Q: The target is a DUF721 domain-containing protein from Acidimicrobiia.

Target sequence: MTVSAGDEPIELADALERVLGSLGAPPADLLSTVFHRWEEVVGADVARHCRPAAVEGDRLVIVASDSMWASEVRWLAEQVLERVNELSSTDRLTSIAVRVRPVAD

Starting minibinder: SNVEKHSLKELEEAADIAMRKARRIIDKFGVPESVFPLLEELLKEGTPEAREAVFDAAFALGDKEAAWKLFVVGNQIFELGKALKEKKALLQ

Predicted complex (target, then binder):
Amino acid sequence: MTVSAGDEPIELADALERVLGSLGAPPADLLSTVFHRWEEVVGADVARHCRPAAVEGDRLVIVASDSMWASEVRWLAEQVLERVNELSSTDRLTSIAVRVRPVAD
Amino acid sequence: SNVEKHSLKELEEAADIAMRKARRIIDKFGVPESVFPLLEELLKEGTPEAREAVFDAAFALGDKEAAWKLFVVGNQIFELGKALKEKKALLQ
């Protein structure tokens, strides 16, 4: 049970996650889904132009390369939230926020 | 704020655990040493801007597993840095 199933001891991860959970930090399963299954969440085209930036409470923050892709992911917001919650077996996320990070030159 | 439910010492101990996890990730995956100061700054500042610097470095890595682990621990350090700042403000 206490043997690590990866790079971290399970007991230390549980203790840290318990404090973080009390502070309202997102659970590890949710973060894993967002990072590793992003294409399943938003689709291949959106995934090439947007990335997850943070989970803040119950809000998924997404960075888009331009306003067109920001509009696209906002249009898909309900689908995105449903997919993340389903894949991570949570109901944590209720909203998205999209930030445009243009390449300035 | 749930910060009041934890002592300053308890939050500092959680932060030490998270920073040790970050050191192990950097060492194990050969992450550039320049990333560790970004994580230290994130813990001290507790700001979205400092978090973005860490995430930019993580997403620039060619090693996807290292990027993932930095994404996770970076978010944890952000939450603890924010909590420590709030706790210290409450105690003053």

A: All structures and outcomes here are computed predictions, not measurements.

Q: Does the binder mutation G30K leave affinity intact?

A: Yes, predicted affinity is about the same. Neither Gly30 nor Lys30 makes steady contact with the target from this loop. The starting design remains the baseline, which only an improvement replaces.

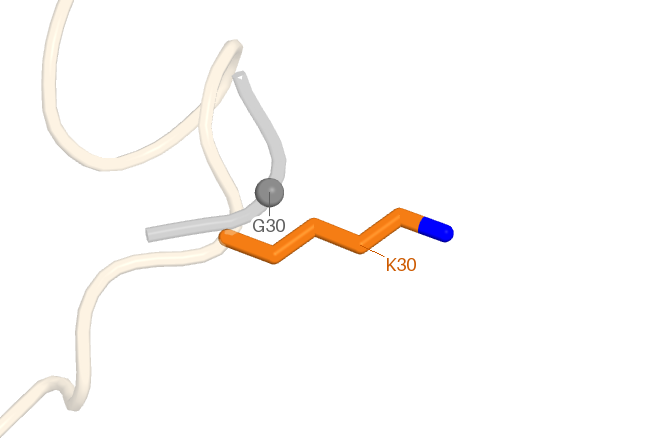
G30K, with the old side chain gray and the new one orange; target residues, blue in close-ups, are too distant to appear here. Each close-up shows one of several predicted models, with close polar atoms joined by dashes; the description keeps to bonds found in a majority of the models.

Q: Would the binder hold on more firmly with F55V?

A: Yes, far more firmly, as modelled. In helix 3, Val55 rests against the target's Ala53, as Phe55 does. Binder Phe59 now also reaches target Pro52, and binder Phe71 reaches Ala53, so the smaller side chain may let its neighbours settle closer. This candidate becomes the baseline.

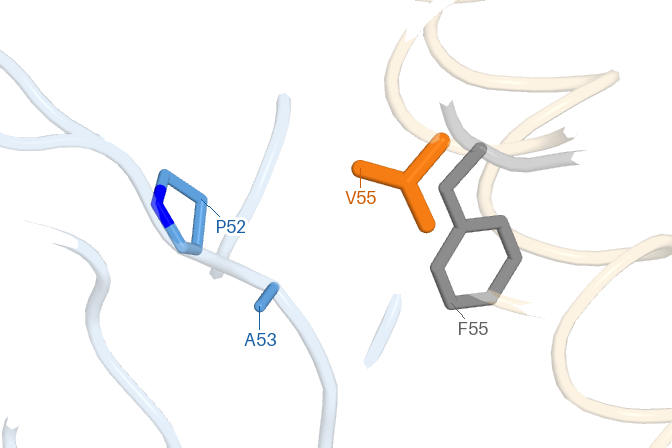
F55V beside target Pro52 and Ala53.

Q: Is binding gained or reduced with E52W?

A: Reduced, in the prediction. Glu52 in helix 3 forms salt bridges with target Arg99 and Arg101. Tryptophan lies against both arginines and target Val63, but probably cannot make up for the lost charge pairing.

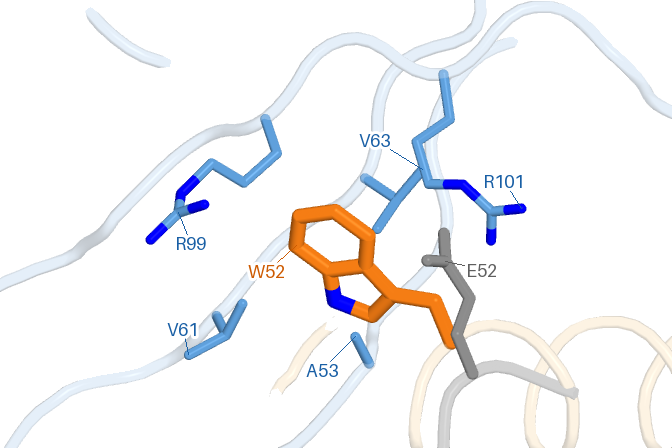
E52W with target Val63, Arg99 and Arg101.

Q: Is A18L worth making?

A: Not for binding; no change is expected. Alanine and leucine at this helix 1 position both touch target Leu16, and the extra bulk appears to add little.

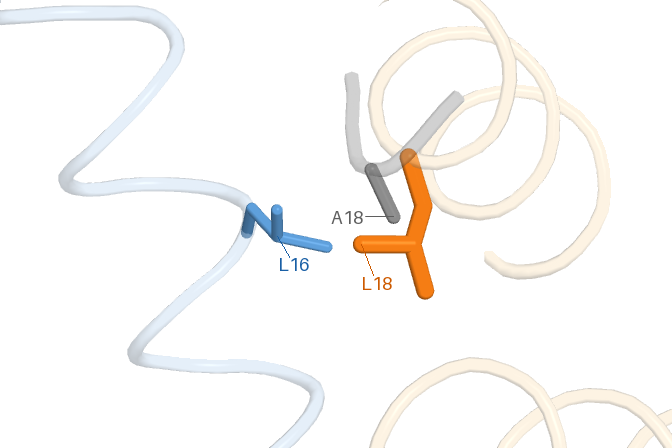
A18L next to target Leu16.

Q: What is the predicted effect of F59Q?

A: Decline. Phe59 in helix 3 nestles against target Phe35, Arg51 and Pro52. Glutamine offers only a hydrogen bond to Arg51, apparently a poor trade for the ring's broad nonpolar contact.

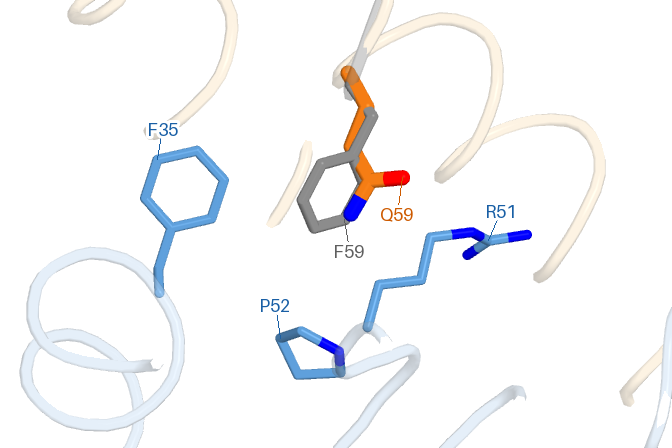
F59Q with target Phe35, Arg51 and Pro52.

Q: Does affinity survive L80P?

A: No, predicted affinity drops sharply. Leu80 in helix 4 sits against target Leu20, whereas the proline candidate cannot be placed reliably on the target. Proline lacks the backbone hydrogen that a helix needs for hydrogen bonding, so it may distort this one.

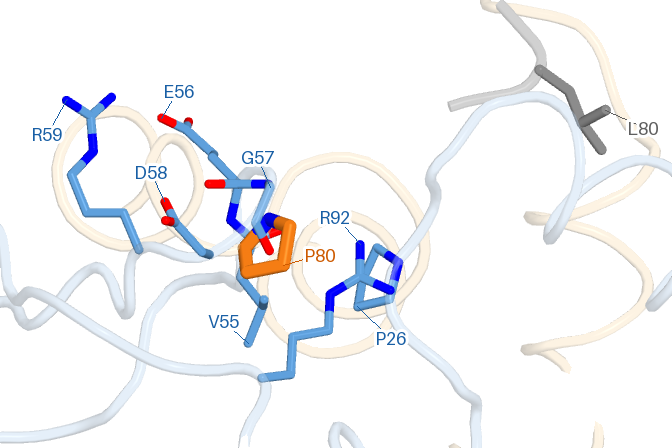
L80P laid onto the baseline's pose, with target residues including Pro26, Val55 and Glu56.

Q: Would N75S give a firmer hold?

A: Yes, a firmer hold is predicted. Asn75 in helix 4 presses against target Leu31 and Ala54, while serine only grazes target Pro26 and Leu31. A smaller polar group may be easier to fit beside this nonpolar patch. Binder Arg24 also gains a salt bridge to target Glu8. N75S joins the baseline.

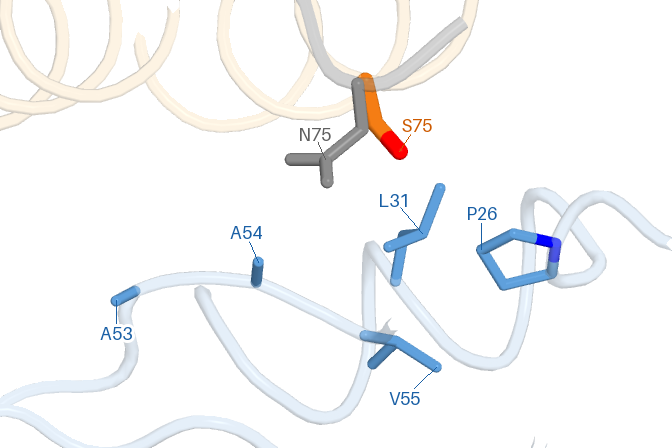
N75S with target Pro26, Leu31 and Ala54.

Q: Does binding rise or fall with F59E?

A: It is predicted to fall. Glutamate forms a salt bridge with target Arg51 but gives up the ring's contacts with target Phe35 and Pro52. Together with F59Q, this suggests that nonpolar packing matters more here than a polar bond to the arginine.

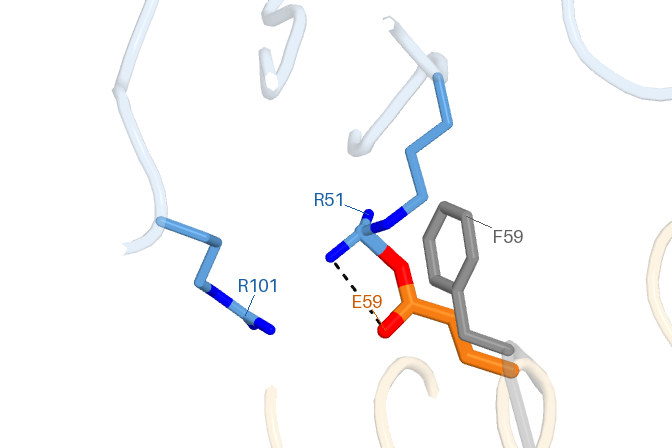
F59E with target Arg51 and Arg101, the old binder laid onto the new pose.

Q: What about V72I? Worth it?

A: Probably not; binding is predicted to weaken. Val72 in helix 4 has no consistent target contact in this baseline, while isoleucine reaches target Leu31 and Ser32. The added contacts do not explain the decline.

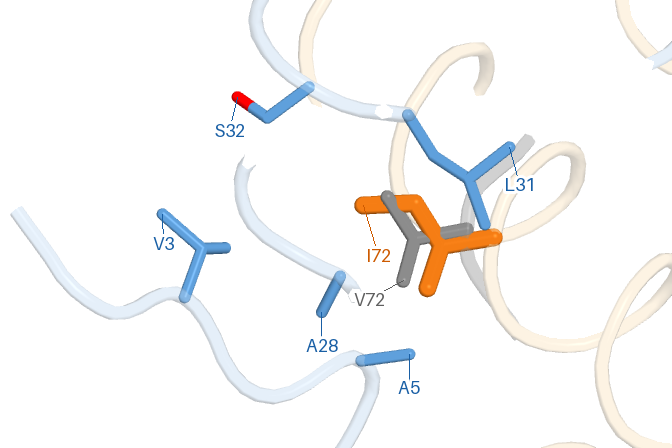
V72I with target Ala28, Leu31 and Ser32.

Q: What is the expected effect of A18G?

A: None. Glycine only brushes target Leu16, which Ala18 rests against. With glycine, alanine and leucine faring alike, this side chain seems to contribute little.

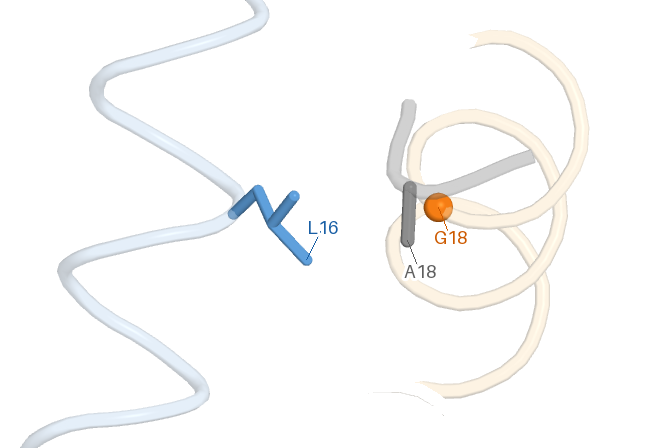
A18G beside target Leu16.

Q: Is affinity preserved with A67G?

A: Yes, as modelled. Ala67 in helix 4 touches target Phe35, and glycine nearly loses that contact. New contacts, from binder Pro48 to target Arg99 and binder Phe71 to target Val34, may compensate.

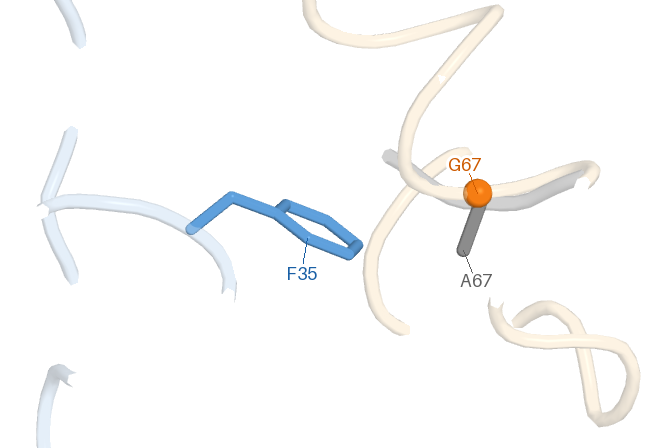
A67G beside target Phe35.

Q: Would A14Y tighten the grip?

A: No, the predicted grip is about as before. Ala14 in helix 1 meets target Val19, and tyrosine extends to target Ala15 and Leu16 as well. However, binder Ile17 and Ala18 lose Leu16, and binder His6 stops packing against target Ser22, so gains and losses may cancel.

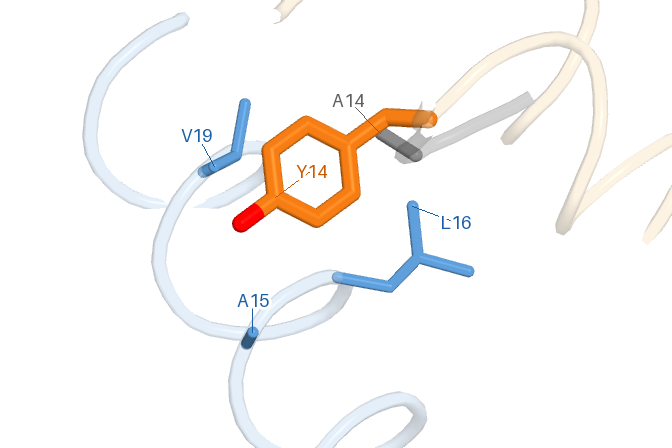
A14Y with target Ala15, Leu16 and Val19.

Q: Is binding gained or reduced with L80Y?

A: Predicted binding is reduced. Tyrosine keeps leucine's contact with target Leu20, adds Leu16, Val19 and Leu23, and hydrogen-bonds to the backbone of Leu16. Those contacts do not account for the loss, though the ring may fit awkwardly against this target helix.

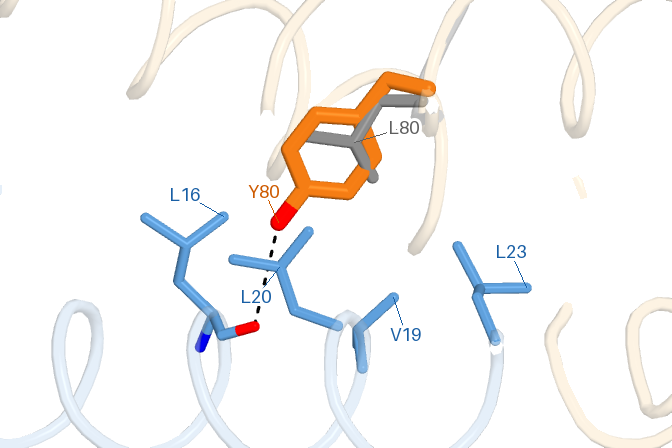
L80Y with target Leu16, Val19, Leu20 and Leu23.

Q: Is A67Q worthwhile?

A: Probably not; weaker binding is expected. Glutamine loses alanine's contact with target Phe35, and binder Phe59 loses Phe35 too. Since glycine is tolerated, position 67 seems to need a small residue.

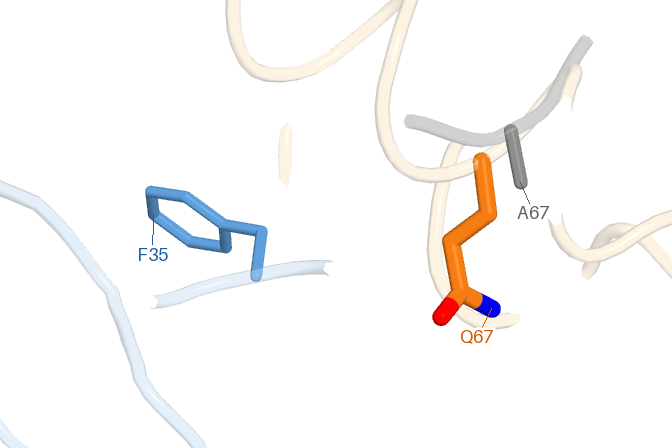
A67Q next to target Phe35.

Q: A verdict on the predicted consequence of I17A?

A: None. Ile17 in helix 1 touches target Leu12 and Leu16, while alanine keeps only Leu12. The salt bridge from binder Arg24 to target Glu8 also goes, so neither lost contact looks essential.

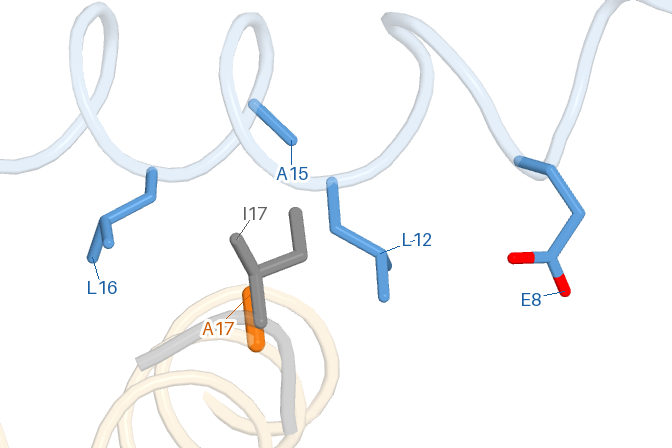
I17A with target Glu8, Leu12, Ala15 and Leu16.

Q: Does D56T leave affinity intact?

A: Yes, computed affinity holds. Asp56 in helix 3 forms salt bridges with target Arg51 and Arg101, while threonine hydrogen-bonds to Arg51. A neutral polar group apparently suffices.

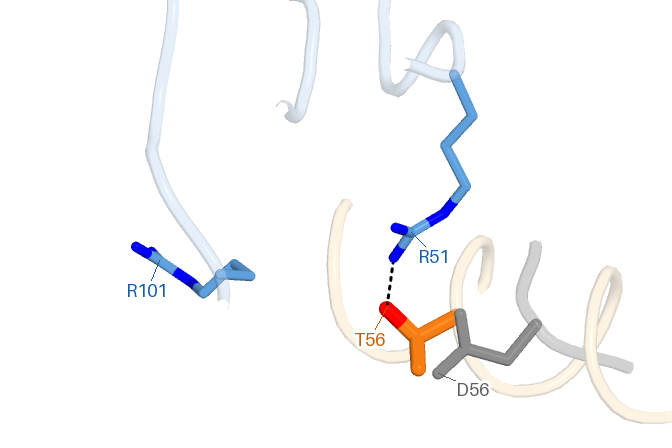
D56T with target Arg51 and Arg101.

Q: Would the binder hold more firmly with W68S?

A: Yes, according to the prediction. Trp68 in helix 4 lies across target Ser32, Phe35 and His36. Serine still touches Phe35 and His36, and hydrogen-bonds to Ser32 and His36, so a small hydroxyl side chain seems to suit this partly polar patch. The mutation joins the baseline.

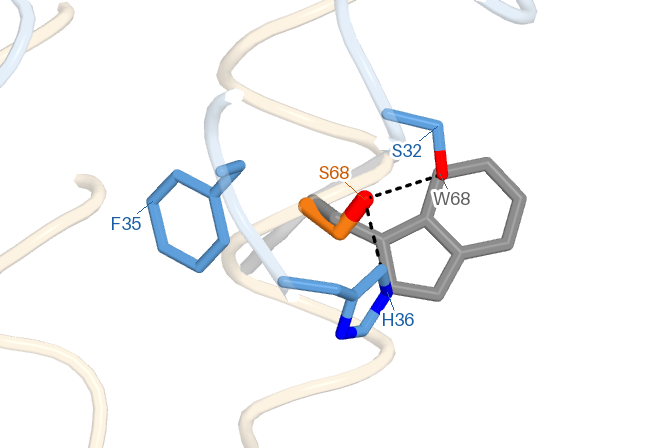
W68S with target Ser32, Phe35 and His36.

Q: Does V72R strengthen or weaken binding?

A: It weakens predicted binding. In the current baseline, Val72 fits against target Ala28, Leu31 and Ser32. Arginine keeps only Leu31, while binder Phe71 loses target Ala53 and binder Ser75 loses Leu31. Both replacements at position 72 are larger than valine, so space may be limited.

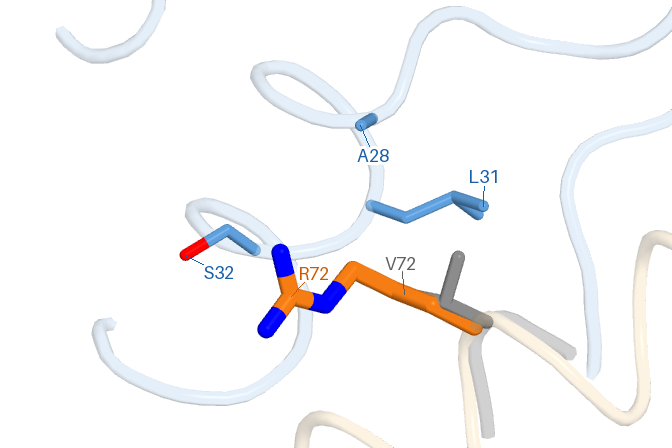
V72R with target Ala28, Leu31 and Ser32.

Q: Which candidate is best overall?

A: The one carrying F55V, N75S and W68S. It ranks far above the start, and its interface is predicted with confidence.

Its sequence: SNVEKHSLKELEEAADIAMRKARRIIDKFGVPESVFPLLEELLKEGTPEAREAVVDAAFALGDKEAASKLFVVGSQIFELGKALKEKKALLQ

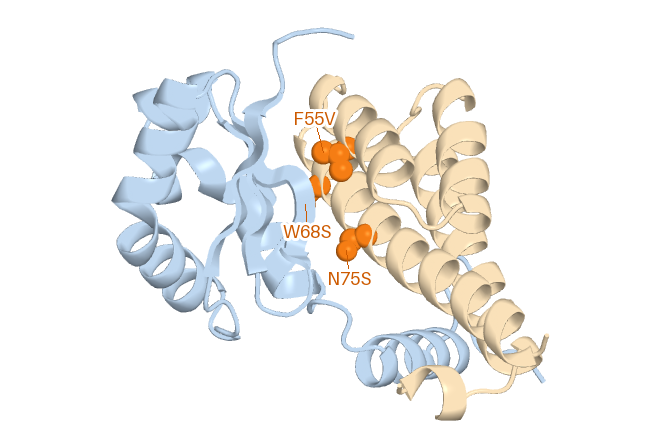
The whole complex, with the target pale blue, the binder pale orange and the side chains from F55V, W68S and N75S as orange spheres.

Q: What does this target want from a binder?

A: The predictions favor nonpolar packing from helices 3 and 4, notably an aromatic ring at 59 against target Phe35, Arg51 and Pro52, and leucine at 80 against target Leu20. Binder Phe71 also covers target Leu31, Phe35 and Ala53, though no candidate tests it. Glutamate is favored over tryptophan at 52, facing target Arg99 and Arg101, whereas the charge at 56 seems dispensable.

Around these, they favor compact side chains: valine at 55 and 72, alanine or glycine at 67, serine at 75, and serine at 68 for hydrogen bonds to target Ser32 and His36. Positions 14, 17 and 18 in helix 1 tolerate the size changes examined. The predictions argue against glutamine or glutamate at 59, proline or tyrosine at 80, and extra bulk at 55, 67, 68, 72 or 75.